The target is a sporulation protein from Bacillus sp. HMF5848, or possibly one domain of it. Its binding site lies across β-strands, where hydrophobic side chains sit beside acidic and basic ones.

Target sequence: MMLWNYMSFSKIGTARVDLILPKDTYSPGDIIKGYYFIVGGARKQQVNRIESDFILFNQTEGTKKVIDFTTILTSKMITSAEENTFPFAFKIPFDIPFSSNDVSYYFHTRIAFHKGIESKDQDSIIIV

The binder is a nanobody of 122 residues, starting from this sequence: QVQLVESGGGVVQAGGSLRLSCAASGSIDGMSRMAWYRQAPGNVRRLVAAIQLADDNTNYEDSVRGRFTISRDNAENTVSLQMNSLKPEDTAIYYCNVRFFGENSPDLEESWGQGTQVTVSS

This is the structural model for those sequences.
């Protein structure tokens, strides 16, 4: 059997986060307004952080870098299987390259709970 | 695997200043962002200031903007948080944070320091 990886383990009884965006294509300077959709796991847990990092991947150079990020301040308790939403807003920087065969963009979203438990999500977008 | 060592916490009167320092070591090539977070008793850990290592862009929580300055020393892989005009509500444990990419992974991982106490008396 293949080694249990972090993502496989985190799906069993773990809360889920999904960043919901209104579209997948934006321009530099746009303001994205969406939301986080969260479904509680096997037991109630207190949210520590909900954060999204905006990442540029340059395939030609093999490099990834965080361009900017956003975070939500909340201490909400999420009970088992409870569905919650939290607002998401993000301003796309003006001085970034357009998406291309060599340049792609994604959000890496983390919800972290008290005592180190976390779930992650990734969402690609296109910059034109 | 990035290890972080914080220093510089302590007790200071309101209106005073402190400078926190955080040195990174280990697998530092993949580091993308360093930051300071703080946690007051009964509250969640929240971002205070961050610096992007690619271009030195900085972000600050609104309540500290203009009073706190994050900066780094590339030669020593160290970030500092200069905290001026301190207020009692700045009292918290301050944690250094780094976000980094592992080899051949799209995941952005993070490491934390052990935290350093800052206490601002009125």
């Amino acid at each position: 059997m293949m080694l249990w990886n972090y993502m496989s383990f985190s799906k069993i009884g773990t809360a889920r986060v999904d960043l919901i965006l209104p579209k997948d294509t934006y321009s530099p300077g746009d303001i994205i307004k969406g939301y986080y959709f969260i479904v509680g796991g096997a037991r109630k847990q207190q949210v520590n952080r909900i954060e999204s990092d905006f990442i540029l991947f340059n395939q030609t150079e093999g490099t990834k870098k965080v361009i900017d990020f956003t975070t939500i301040l909340t201490s909400k308790m999420i009970t088992s299987a409870e569905e919650n939403t939290f607002p998401f807003a993000f301003k796309i920087p003006f001085d970034i390259p357009f998406s291309s065969n060599d340049v792609s963009y994604y959000f890496h979203t983390r919800i972290a709970f008290h005592k180190g438990i976390e779930s992650k999500d990734q969402d690609s977008i296109i910059i034109v | 695997q990035v290890q972080l060592v914080e220093s510089g916490g302590g007790v200071v009167q309101a209106g005073g200043s402190l400078r926190l320092s955080c040195a990174a070591s280990g697998s530092i090539d993949g580091m993308s962002r360093m930051a300071w977070y703080r946690q007051a008793p009964g509250n969640v850990r929240r971002l205070v200031a961050a610096i992007q290592l690619a271009d030195d862009n900085t972000n600050y929580e609104d309540s500290v903007r203009g009073r706190f300055t994050i900066s780094r020393d590339n030669a020593e892989n160290t970030v500092s948080l200069q905290m001026n005009s301190l207020k009692p509500e700045d009292t918290a444990i301050y944690y250094c944070n780094v976000r980094f990419f592992g080899e051949n992974s799209p995941d952005l991982e993070e490491s934390w320091g052990q935290g350093t106490q800052v206490t601002v008396s009125s």

Residues are numbered sequentially along each chain, not by an antibody scheme. The target's site includes hydrophobic I55, V66, F69 and L73, acidic E51, D53 and D68, and basic R49, K64, K65, R110 and K120. All structures and binding outcomes here come from a predictive model, not from measurement. Each mutant is made from and compared with the current lead, the best design so far.

The first mutation is D107→E in the binder's CDR3, where the aspartate hydrogen-bonds to target Q122. The mutant is far inferior by the score. The model finds no reliable pose for it, so its contacts are unknown. Glutamate keeps the charge but adds a methylene, which suggests that reach matters here.

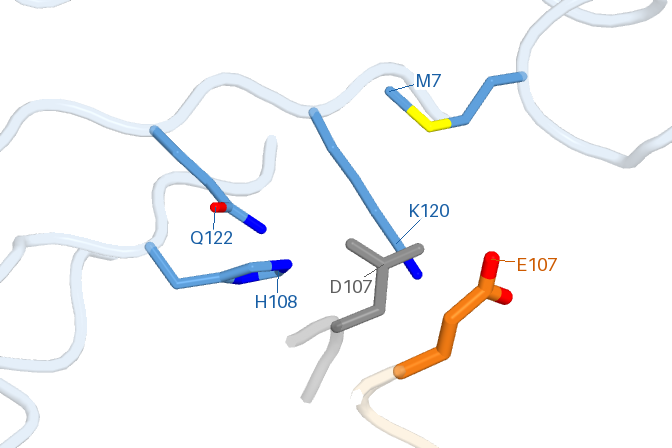
Binder D107→E is overlaid on the lead's pose, with the old side chain gray, the new one orange, and target M7, H108, K120 and Q122 blue. These views use one predicted model apiece and draw its polar contacts as dashes; the text follows the consensus of the predictions, so the two can differ.

The next mutant combines R33→G in CDR1 with E109→Q in CDR3. Binder R33 rests against target F69, while E109 only grazes target R110. The pair is predicted to be harmful. No dependable complex emerges. Glycine removes a side chain and may loosen the loop, but the effects of the two mutations cannot be separated.

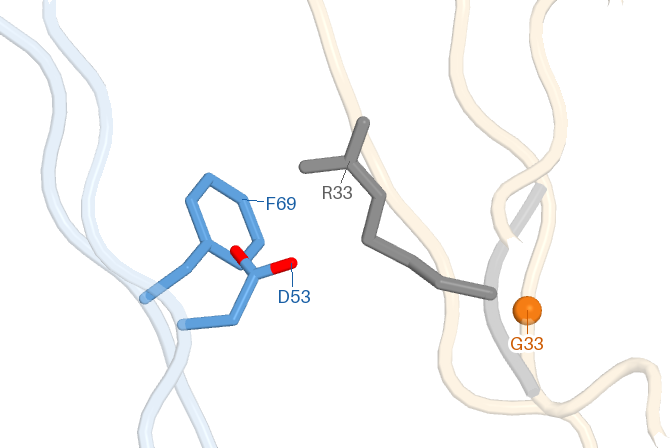
R33→G is overlaid on the lead's pose near target D53 and F69.

L108→I alters a CDR3 leucine that lies against target D53, V66 and H108 and makes a backbone hydrogen bond to target R110. The calculation strongly disfavors it. The binder's placement becomes uncertain, perhaps because isoleucine branches closer to the backbone and fits this surface differently.

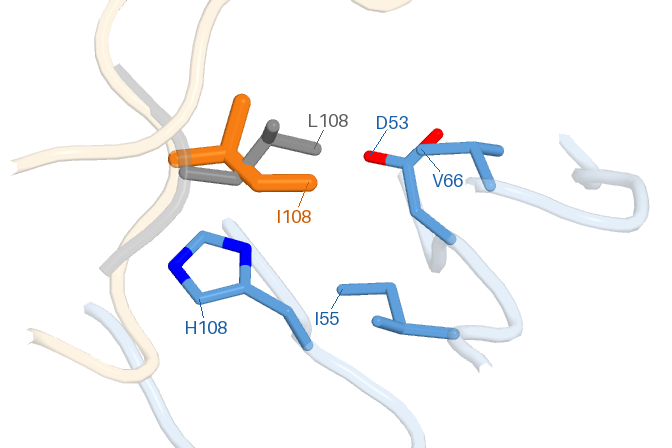
L108→I is shown with target D53, I55, V66 and H108.

E110→L replaces a CDR3 glutamate that forms salt bridges with target R49 and R110, while also sitting near the target's acidic E51 and E118. This is expected to hurt a great deal. The model cannot settle on a pose. The lost attraction to the arginines probably outweighs any relief from the nearby acids.

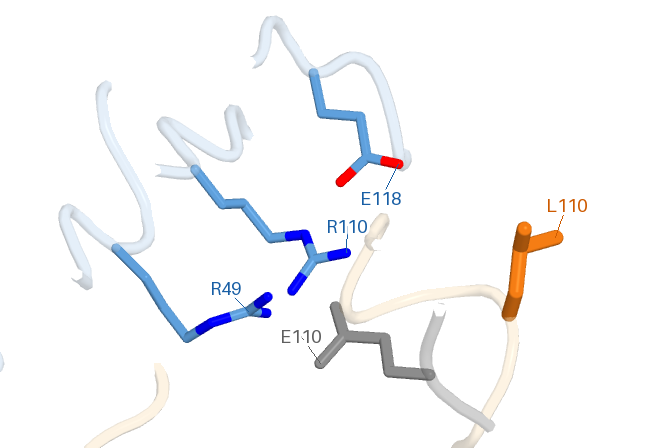
E110→L is overlaid on the lead's pose beside target R49, R110 and E118.

In F101→P, the original CDR3 ring lies across target I55, K64 and V66. By the model, the mutant is much less likely to bind, and it has no trustworthy pose. Proline offers less nonpolar surface and restricts the backbone, and either effect could be responsible.

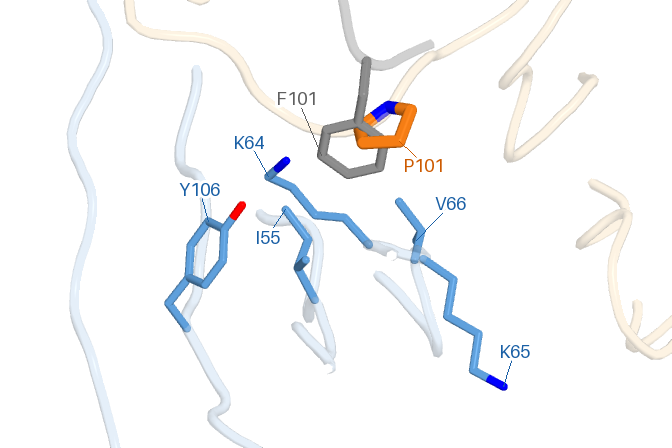
F101→P is overlaid on the lead's pose among target I55, K64, V66 and Y106.

E109→Y changes the binder glutamate that only brushes target R110. The mutation is predicted to be very harmful. No clear binding geometry results, and so slight a contact does not explain so large an effect.

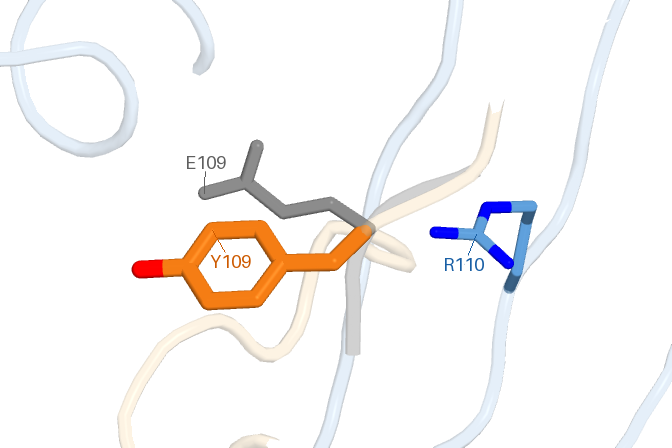
E109→Y is overlaid on the lead's pose next to target R110.

L108→N puts a polar amide in place of the binder leucine that touches target D53, V66 and H108. By the score, it is far inferior to the current lead. The model cannot place it reliably. Taken with the isoleucine result, this suggests that the position depends on both the shape and the nonpolar character of leucine.

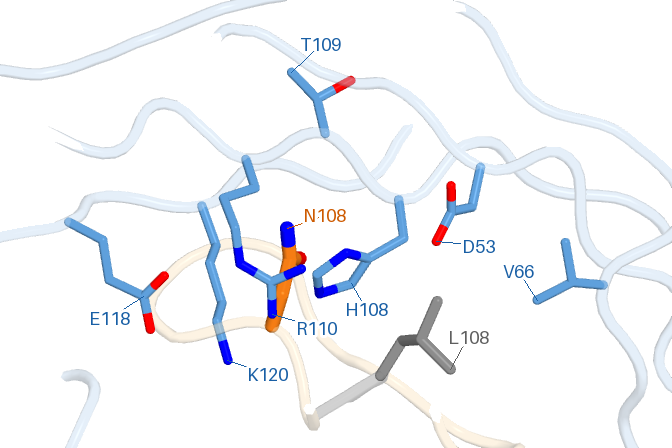
L108→N is overlaid on the lead's pose with target D53, V66, H108 and R110.

S32→L and E110→Q come together. In CDR1, S32 hydrogen-bonds to the backbone of target V66, while binder E110 pairs with target R49 and R110. The combination is heavily disfavored by the calculation, and its pose is unresolved. Losing the charge at 110 would fit the earlier result there, although a bulkier residue at 32 may also contribute.

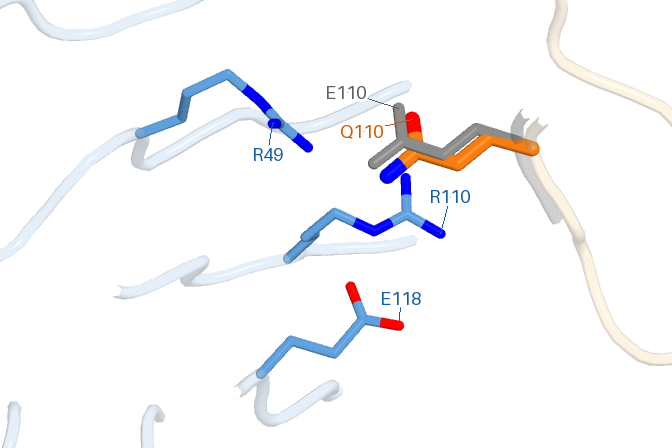
E110→Q is overlaid on the lead's pose near target R49, R110 and E118.

F101→Y adds a hydroxyl to the binder ring that covers target I55, K64 and V66. It is expected to hurt badly. There is no reliable complex to inspect, but the hydroxyl may crowd the site or be costly to bury. Together, the proline and tyrosine results point to a close fit around phenylalanine.

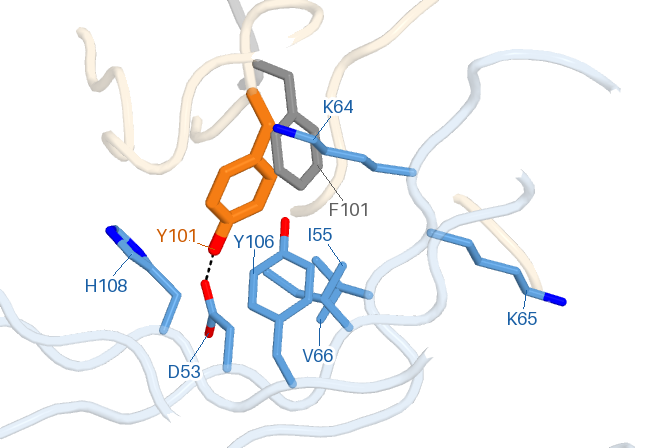
F101→Y appears among target D53, I55, K64, V66, Y106 and H108.

A54→M lengthens a CDR2 side chain that touches target K65. The mutant is less likely to bind, by the model. Its contacts cannot be assigned with confidence, though a plausible reading is that there is little room here beyond a methyl group.

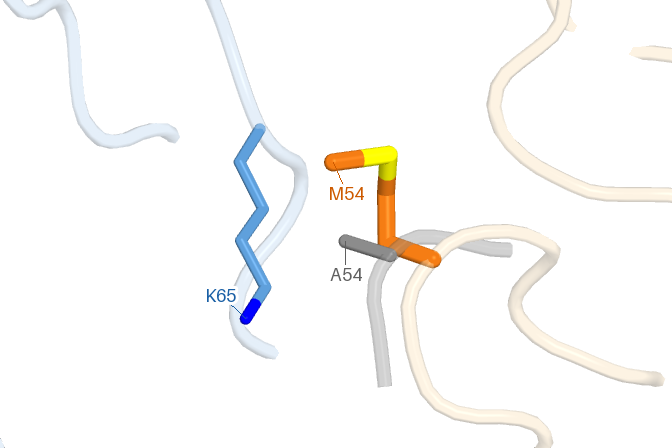
A54→M is drawn beside target K65.

R99→M replaces a CDR3 arginine that forms salt bridges with target E51 and D53 and lies near the like charges of target R49 and R110. The mutant is far superior by the score and becomes the current lead. M99 now rests against target R110, while binder R33 takes over the salt bridges to E51 and D53, itself coming near target R110. In the binder's framework, Y37 loses its hydrogen bond to target E51, and R46 and L47 lose contact with target L73 and F69, respectively. Methionine probably relieves repulsion in a crowded cluster of charges while the acids still find a partner. A salt bridge has to be judged together with all the charges around it.

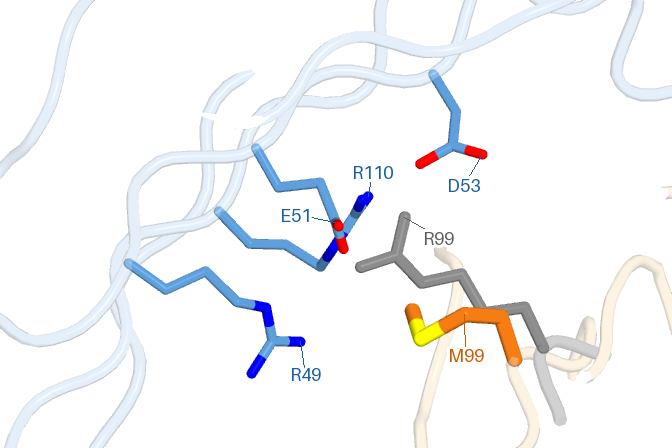
R99→M is shown with target R49, E51, D53 and R110.

With M99 carried forward, E110→K reverses the charge of a binder residue that now pairs with target R49. The prediction is that this is very harmful. No convincing pose remains, probably because lysine turns an attraction to R49 into a repulsion.

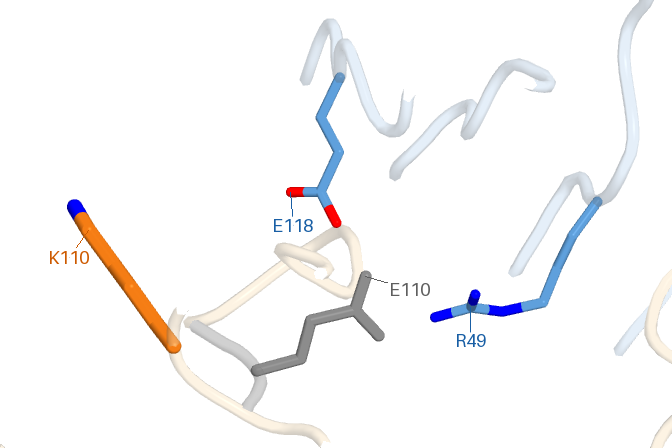
E110→K is overlaid on the lead's pose beside target R49 and E118.

D107→V changes a binder aspartate that, in the current lead, hydrogen-bonds to target H108, forms a salt bridge with target K120 and lies against both. The calculation disfavors it by a wide margin and leaves the pose uncertain. Valine can make neither polar interaction. Since glutamate also fares poorly, the position seems to need a carboxylate on a short side chain.

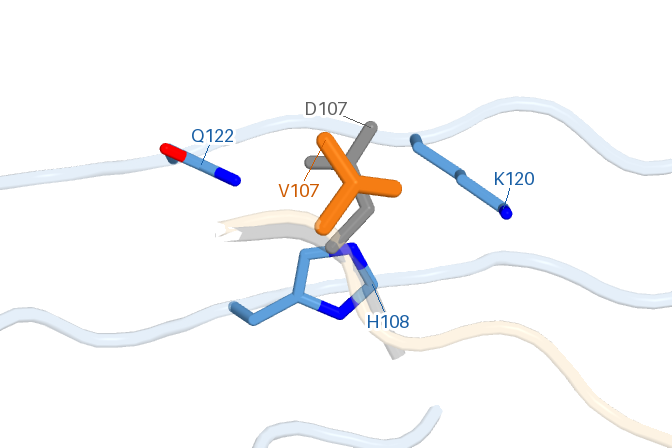
D107→V appears with target H108, K120 and Q122.

Another mutant pairs S32→A with N57→K. Binder S32 now leans on target V66, while N57 in CDR2 has no consistent partner on the target. The pair is predicted to be helpful, and both mutations enter the current lead. A32 keeps the contact with V66, and K57 forms a salt bridge with target D68. Binder R46 and L47 regain their contacts with target L73 and F69, while binder L108 loses its packing against target R110. The new charge pair is an appealing explanation, but neither mutation is tested alone.

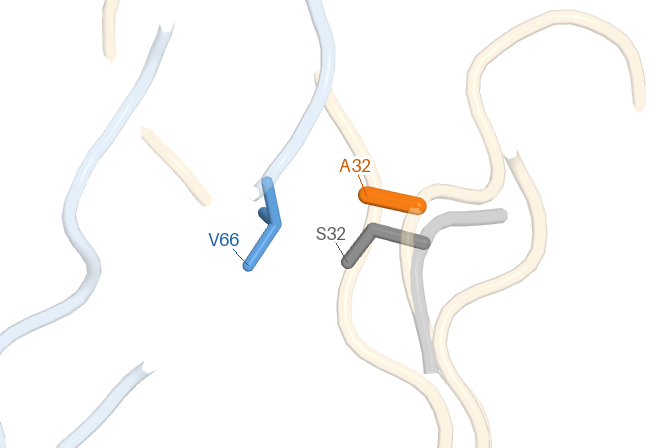
S32→A is drawn next to target V66.

Q52→I changes a CDR2 glutamine that only skims target V66, I67, D68 and F69. The calculation favors this mutant, which becomes the current lead. I52 settles against target V66. The likely benefit is that a loosely engaged polar group gives way to a hydrophobic one facing a hydrophobic partner.

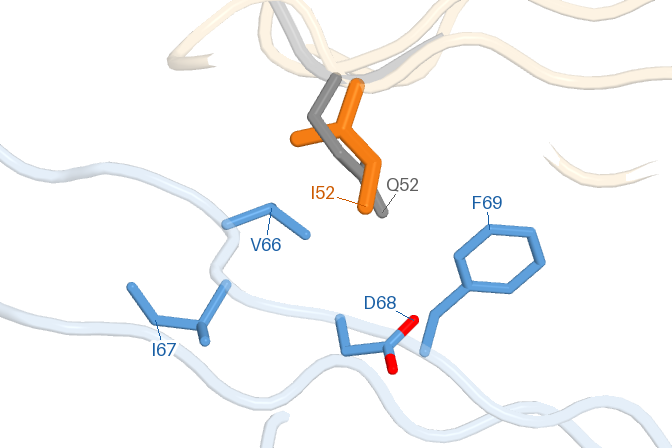
Q52→I is shown with target V66, I67, D68 and F69.

E110→L is now made in this lead, where the binder glutamate pairs with target R49 and touches target I117. The model rates the mutant much less likely to bind and gives it no dependable placement. Even with an isoleucine nearby, a nonpolar side chain apparently cannot make up for the salt bridge.

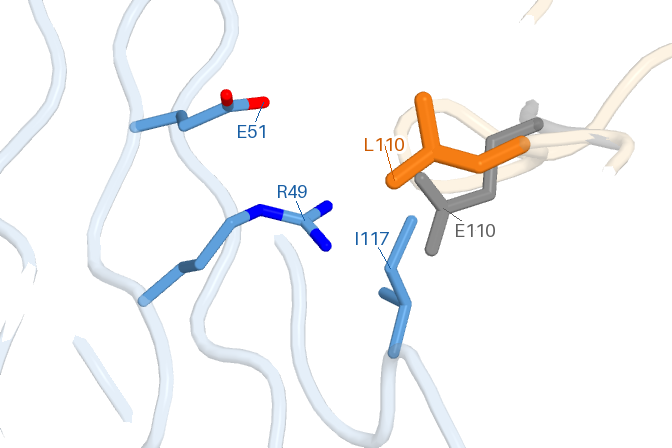
E110→L is overlaid on the lead's pose near target R49, E51 and I117.

A32→Y and E110→Y introduce two aromatic rings into the binder. A32 sits against target V66, and E110 engages target R49 and I117. Together they are expected to hurt severely, and the bound arrangement is uncertain. Loss of the acid fits every other result at 110, but crowding at 32 cannot be excluded.

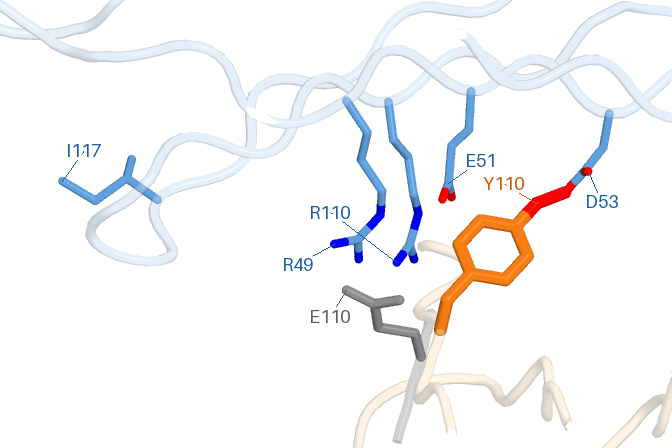
E110→Y appears among target R49, E51, D53, R110 and I117.

The best design overall carries S32→A, Q52→I, N57→K and R99→M. It is far superior to the starting nanobody by the score, and its interface is predicted with confidence.

Final sequence: QVQLVESGGGVVQAGGSLRLSCAASGSIDGMARMAWYRQAPGNVRRLVAAIILADDKTNYEDSVRGRFTISRDNAENTVSLQMNSLKPEDTAIYYCNVMFFGENSPDLEESWGQGTQVTVSS

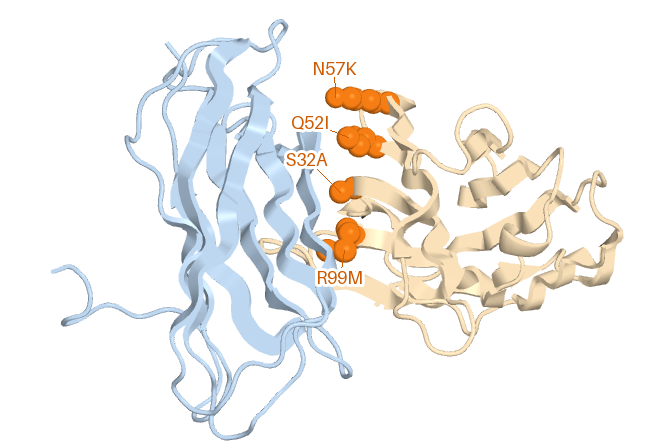
The final complex shows the target in pale blue and the binder in pale orange, with side chains that differ from the start as orange spheres.

Against this target, the predictions favor a binder that covers the hydrophobic patch with closely fitting nonpolar side chains. Binder F101 and L108 lie over target I55 and V66, and A32 and I52 also meet V66. Binder L47 and A50 contact target F69, R46 reaches target L73, and the small A54 suits the space beside target K65.

Around that patch, the predictions favor matched charges and hydrogen bonds: binder E110 with target R49, R33 with target E51 and D53, Y37 with target E51, and the short D107 with target H108 and Q122. Binder K57 adds a pairing with target D68, though its predicted benefit is seen only alongside A32. At binder position 99, next to the target's arginines, neutral methionine is preferred to arginine.

By the model, the binder changes to avoid are removing the acid at 110, lengthening or neutralizing D107, enlarging A54, placing tyrosine at 109, and reshaping F101 or L108, even by substitutions that look conservative.